Client: The target is the transposon-encoded protein TnpV from Lachnospiraceae, possibly just one domain of it.

Target sequence: MEKTLFERAGIQYKEVDGLLYPVLQADEVDVTADVGKYGRMWMHLLYELDRMQYNKRLLDGTLIDTAILNNEYGYELLERRTKHYLEQLEAEQKHSTIAMWKCRVAAQLTAEEEIYASAEFAIKQQKANRLLQAKLKLEGREE

Starting minibinder, 64 residues: SAQEEIEKKVDEFLETGDEEKLKEVIEIYLSLEEDLEILAEKLEARGVDREIIISIIERLIEEQ

Predicted complex (target, then binder):
Amino acid sequence: MEKTLFERAGIQYKEVDGLLYPVLQADEVDVTADVGKYGRMWMHLLYELDRMQYNKRLLDGTLIDTAILNNEYGYELLERRTKHYLEQLEAEQKHSTIAMWKCRVAAQLTAEEEIYASAEFAIKQQKANRLLQAKLKLEGREE
Amino acid sequence: SAQEEIEKKVDEFLETGDEEKLKEVIEIYLSLEEDLEILAEKLEARGVDREIIISIIERLIEEQ
């Protein structure tokens, strides 16, 4: 029998009240299937910023699939934003091959910072929206 | 179990007034997608207004 994706990543599990939970150490990021660079970034951000959603997605089996989708989006965004910054530089001045390589590296680093900030903002916004919905539901039942 | 942890934290909140314990309970409910109405009814049975839950949620939103 083949190991699950979680077992291949060396993640230990425990069962609590019929549910499986990964055993996480405080100083480790959960390493799972190859979800890619931006998938791991998203998982780390979700774990730190919205632990409730992280746990829910782990329990309902959607965590890895969502991480893979976020990785695909991350690379798509990287390509678009890097291209955007390079076009700005080309519109301003043409450079030597070495200068263009340095501009590409700088554009990519800027785009990576945007990707990180965008993921962080989205996670915080989704958490705030969920909390607001929970509040409104509880208030509506006071009628 | 999660249910035992919830009961313990609610009791600690009721005995000491430590809202951090109730905040932890609210977070457990939301993680498990349990209905906060159940928590509200438990508090009301002990004489505590459900508005405390709402105030803690508002604080969680502000801490974003």

Where is the site?

Consultant: It is mostly helical. The binder's fourth helix lies along the target from Lys124 to Glu139, including Leu131, Lys135 and Leu138. Its second helix and the following loop meet target Met52 and Lys56. Every structure and outcome here is computed, not measured.

Client: Is the binder edit Ile54→Tyr harmful or helpful to the complex?

Consultant: Harmful, by prediction. In the parent, meaning the best design so far, Ile54 rests against target Lys135, Leu138 and Glu139. With tyrosine, no reliable pose emerges, perhaps because the ring is too bulky there.

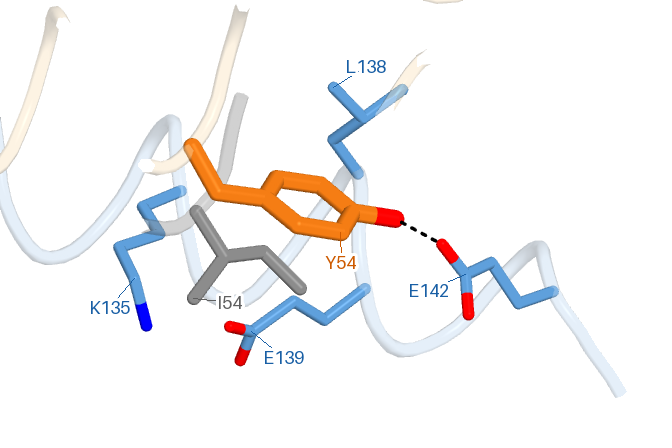
Ile54→Tyr near target Lys135, Leu138 and Glu139, with the old side chain gray, the new one orange and target residues blue. Each close-up shows one of several predicted models, with close polar atoms joined by dashes; the text counts only contacts that most of the models share.

Client: Good or bad for binding: Ser1→Trp/Asp35→Glu/Glu58→Ile?

Consultant: Predicted to be very bad. In the parent's loops, Ser1 has no steady partner and Asp35 only grazes target Lys137, while fourth-helix Glu58 forms a salt bridge with target Lys135. The variant's placement is uncertain. Removing that bridge may hurt, but the edits cannot be separated.

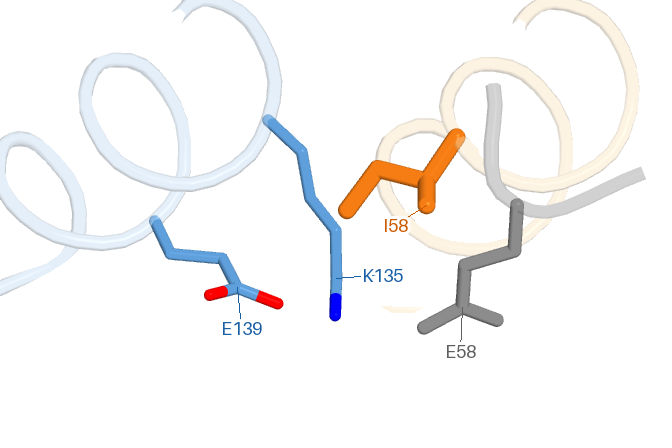
Glu58→Ile, overlaid on the parent's pose, beside target Lys135 and Glu139.

Client: Should Ile61→Lys go into the affinity-maturation round?

Consultant: No; it is expected to undermine binding. Ile61, on the fourth helix, covers target Leu131, and the lysine variant finds no convincing pose. A charge probably suits that hydrophobic surface poorly.

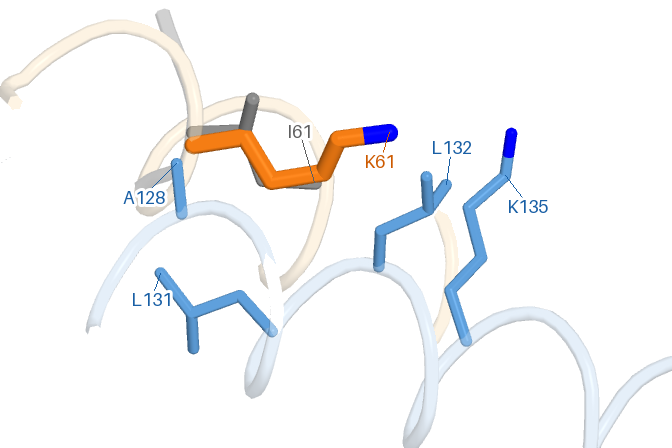
Ile61→Lys, overlaid on the parent's pose, near target Leu131, Leu132 and Lys135.

Client: Is Leu60→Tyr a gain, a loss or neutral for binding?

Consultant: A predicted loss. Binder Leu60 also leans on target Leu131, and tyrosine leaves the docking uncertain. Its larger, more polar ring may fit less well.

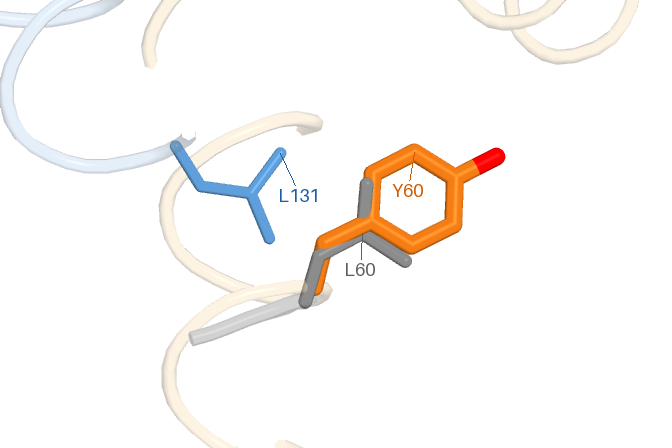
Leu60→Tyr beside target Leu131.

Client: Is Leu30→Ile an upgrade or a downgrade?

Consultant: A predicted upgrade, making it the parent. Leu30, on the second helix, touches target Met52. Ile30 instead sits against target Arg130 and Leu131, with a backbone hydrogen bond to that arginine. Binder Glu33 also gains contact with target Arg130 and a hydrogen bond to target Gln53. Branching nearer the backbone may seat this region better.

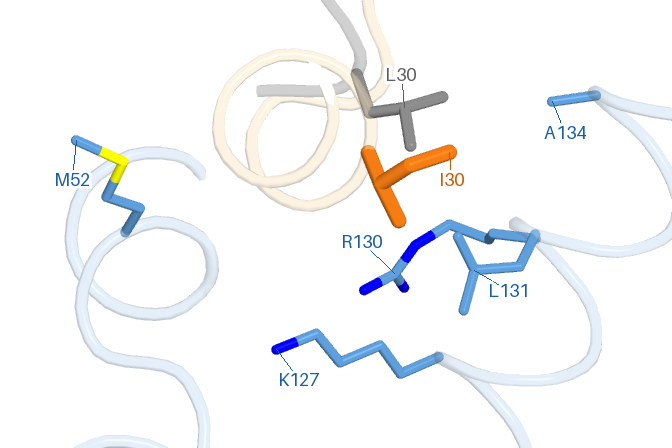
Leu30→Ile among target Met52, Arg130 and Leu131.

Client: Would you keep Ile61→Met or drop it?

Consultant: Drop it; modelled binding suffers. Both side chains touch target Leu131 and Leu132, so the contacts don't explain the difference.

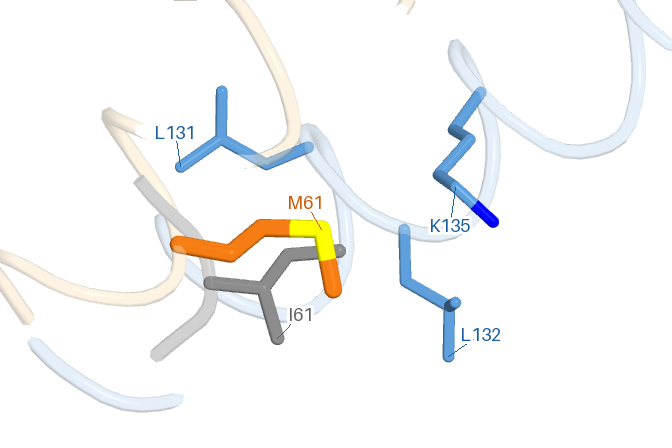
Ile61→Met beside target Leu131 and Leu132.

Client: Does Glu27→Asp/Leu36→Thr/Glu37→Arg harm or help the complex?

Consultant: It is predicted to harm it. Asp27 gains a salt bridge with target Lys127. On the third helix, Thr36 meets target Ala134 and Leu138, which leucine only brushes, while Arg37 puts positive charge near target Lys137. Repulsion or threonine's polarity could outweigh the gains, though neither is isolated.

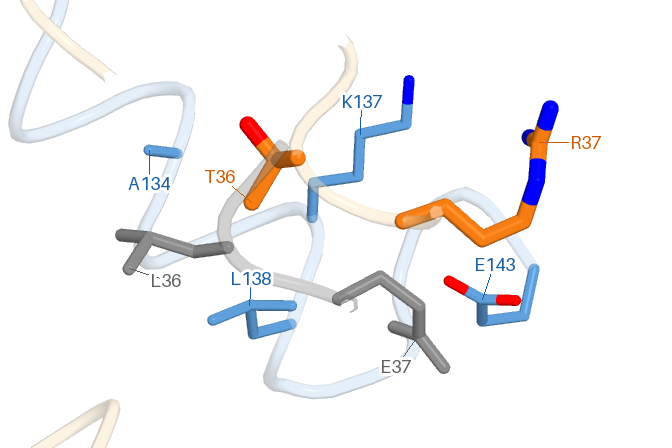
Leu36→Thr/Glu37→Arg near target Ala134, Lys137 and Leu138.

Client: Is Ser31→Tyr good or bad for binding?

Consultant: Bad, as modelled. This second-helix position trades a hydrogen bond to target Asp50 for contact with target Leu5, Met52 and Lys56. The pose shifts, and binder Ile30 loses its hydrogen bond to target Arg130 and its contact with Leu131. Accommodating the ring apparently costs more than it adds.

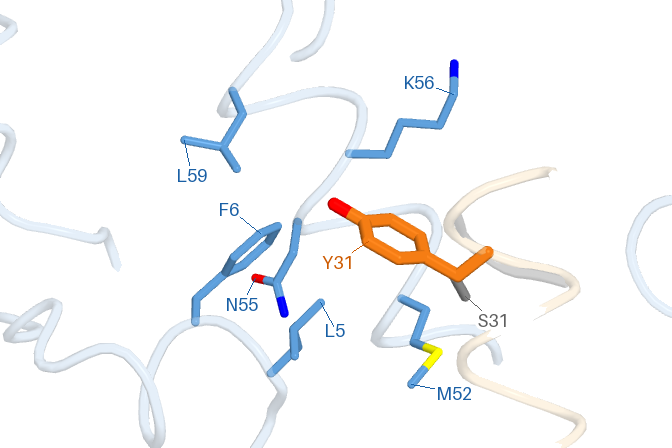
Ser31→Tyr near target Leu5, Met52 and Lys56, with the parent overlaid on the new pose.

Client: Does Ile30→Lys belong in affinity maturation?

Consultant: No; predicted binding falls sharply. The parent's Ile30 nestles against target Arg130 and Leu131, whereas lysine yields no dependable pose. Positive charge is probably unwelcome beside an arginine and a leucine.

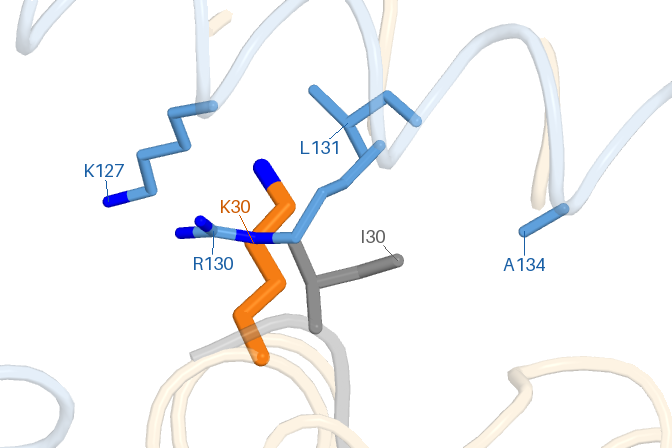
Ile30→Lys, overlaid on the parent's pose, near target Arg130 and Leu131.

Client: Label Ser31→Gly as gain, loss or neutral.

Consultant: A computed gain, and the new parent. Glycine gives up the hydrogen bond to target Asp50 and only skims the surface. The pose shifts, and target Lys127 gains a salt bridge with binder Glu27 and contact with binder Gln64. Removing the side chain may let the binder settle more favorably.

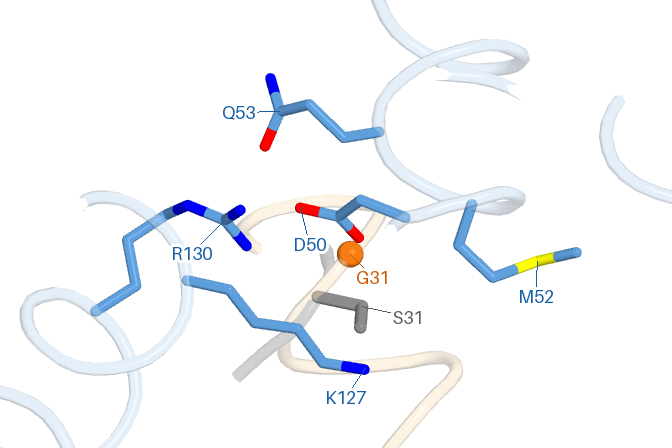
Ser31→Gly near target Asp50, Met52 and Lys127.

Client: Upgrade or downgrade: Ile53→Val?

Consultant: Neither; a predicted sideways move, so the parent stays. This fourth-helix position still reaches target Leu138, although binder Leu36 loses its contact there. A slightly smaller side chain seems tolerated.

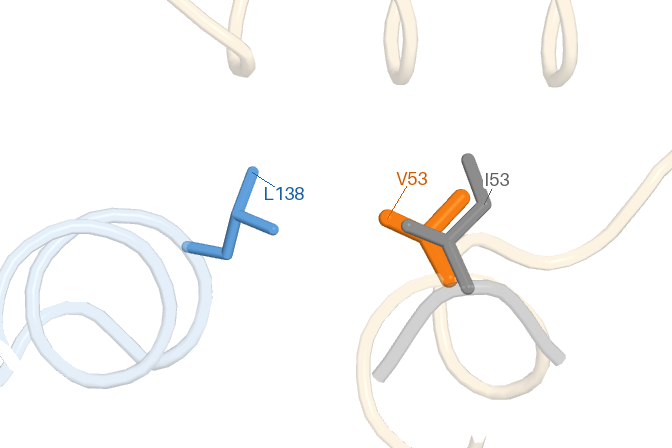
Ile53→Val beside target Leu138.

Client: Keep or drop Glu27→Asp/Leu32→Tyr/Glu37→Arg?

Consultant: Keep it as the parent; predicted binding improves. On the second helix, Leu32 touches only target Lys56, while Tyr32 also spreads across Met52, Asn55 and Leu59. Asp27 retains the bridge to target Lys127. Arg37 lies against target Lys137 and Leu138, though binder Asp35 loses its bridge to that lysine. The ring's broad coverage is a plausible cause, but no variant tests it alone.

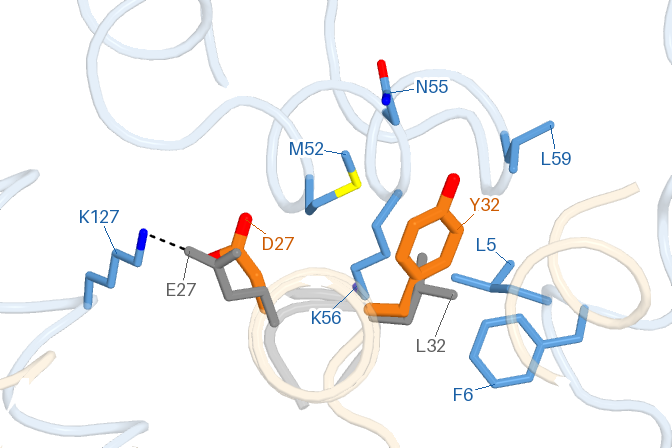
Glu27→Asp/Leu32→Tyr with target Met52, Asn55, Lys56, Leu59 and Lys127.

Client: Harmful or helpful: Ile6→Leu?

Consultant: Very harmful, by prediction. Ile6, on the first helix, has no steady target contact. Leucine reaches target Phe6, but binder Tyr32 loses target Asn55 and Leu59. The edit may disturb how the binder's helices sit together.

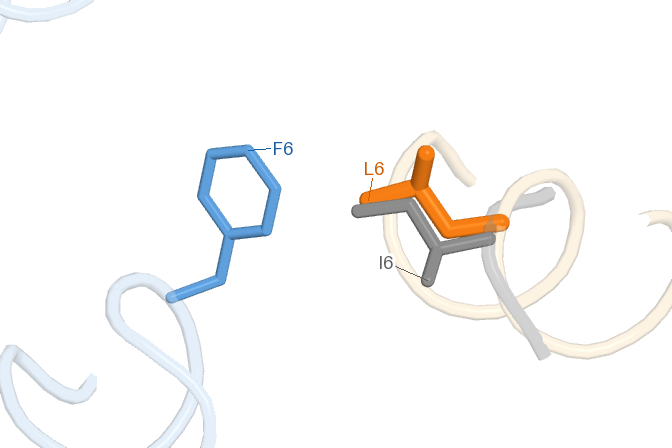
Ile6→Leu near target Phe6, with the parent overlaid on the new pose.

Client: Good or bad: Glu34→Asp/Leu36→Val/Leu60→Ile?

Consultant: Very bad for expected binding. The parent's loop residue Glu34 has no steady partner, but its Leu36 and Leu60 meet target Leu138 and Leu131, respectively. The variant cannot be placed reliably. Reshaping both hydrophobic contacts may be responsible, though no single edit can be blamed.

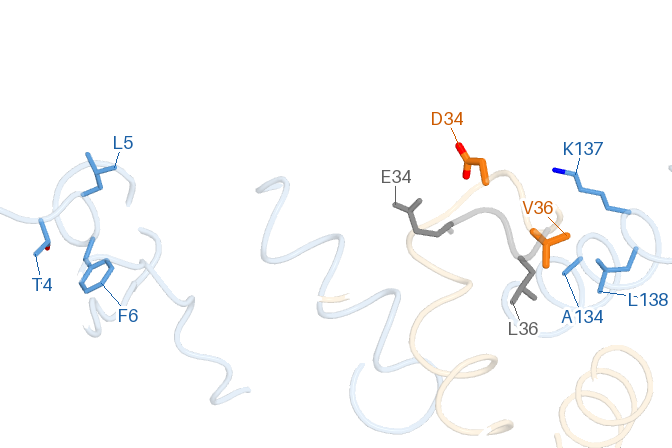
Glu34→Asp/Leu36→Val with target Leu5, Phe6, Lys137 and Leu138.

Client: Should affinity maturation include Glu33→Asp?

Consultant: No; it weakens modelled binding. From its loop, Glu33 hydrogen-bonds to target Gln53 and touches Lys56 and Arg130. Aspartate forms salt bridges with the latter two but loses the hydrogen bond, and binder Tyr32 slips off target Leu59. Reach seems to matter more than added charge pairing.

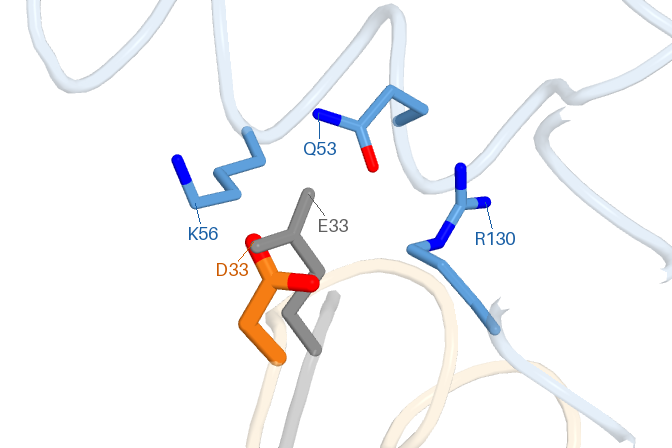
Glu33→Asp among target Gln53, Lys56 and Arg130.

Client: Gain, loss or neutral: Leu36→Gln?

Consultant: A large predicted loss. The side chain moves from target Leu138 to Ala134, and the pose shifts. Binder Arg37 loses target Lys137 and Leu138, and binder Glu33 loses its hydrogen bond. A polar amide probably cannot replace leucine as a hydrophobic anchor.

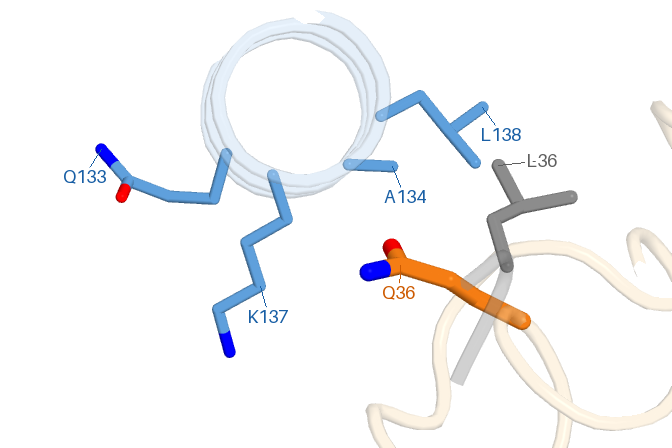
Leu36→Gln near target Ala134, Lys137 and Leu138.

Client: Is Ile53→Phe an upgrade or a downgrade?

Consultant: A computed downgrade. Phenylalanine still touches target Leu138, but binder Leu36 moves from there to target Ala134, and binder Glu33 and Arg37 lose contacts. The ring may crowd its neighbors.

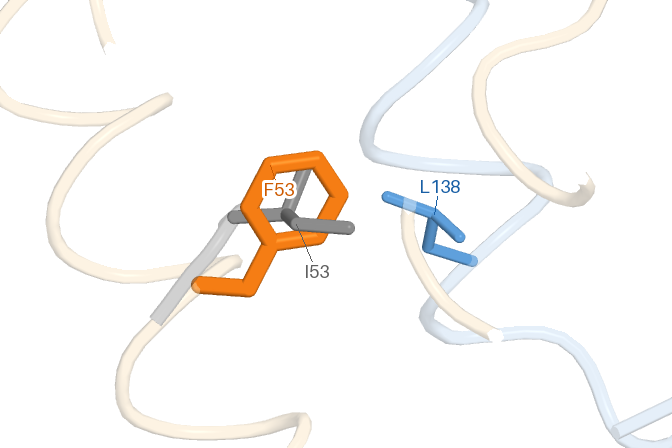
Ile53→Phe beside target Leu138.

Client: Which design is best overall?

Consultant: The one carrying Glu27→Asp/Leu30→Ile/Ser31→Gly/Leu32→Tyr/Glu37→Arg. It is predicted to bind far better than the start, with a confidently modelled interface.

Its sequence: SAQEEIEKKVDEFLETGDEEKLKEVIDIYIGYEEDLRILAEKLEARGVDREIIISIIERLIEEQ

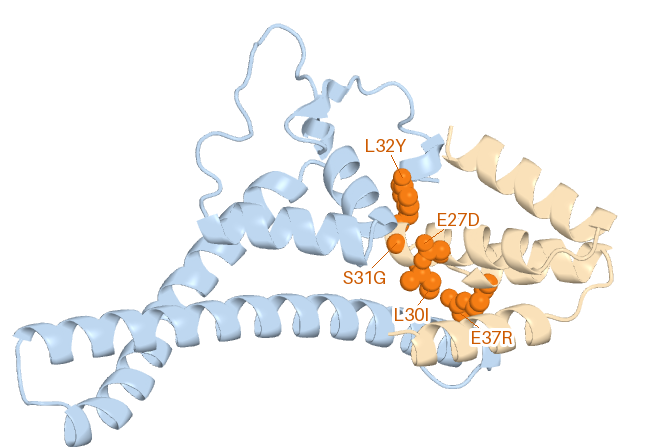
The final complex, with the target pale blue, the binder pale orange and side chains that differ from the start as orange spheres.

Client: What does this target want from a binder?

Consultant: The predictions favor aliphatic side chains along the target's leucine-rich helix: binder Ile30, Ile57, Leu60 and Ile61 around target Leu131, and binder Leu36, Ile54 and isoleucine or valine at 53 around target Leu138. They also favor glycine at binder position 31 and, as part of a combined change, Tyr32 across the target's Met52 to Leu59 patch.

Acidic binder residues complete the modelled interface: Asp27 pairs with target Lys127, Glu58 with target Lys135, and Glu33 has the length to reach target Gln53.

In the binder, the predictions argue against aromatic rings at 31, 53, 54 and 60, lysine at 30 or 61, and glutamine at 36. Even conservative edits such as Ile6→Leu, Glu33→Asp and Ile61→Met fare worse, and a new contact seems worth little if it unseats those already holding the interface together.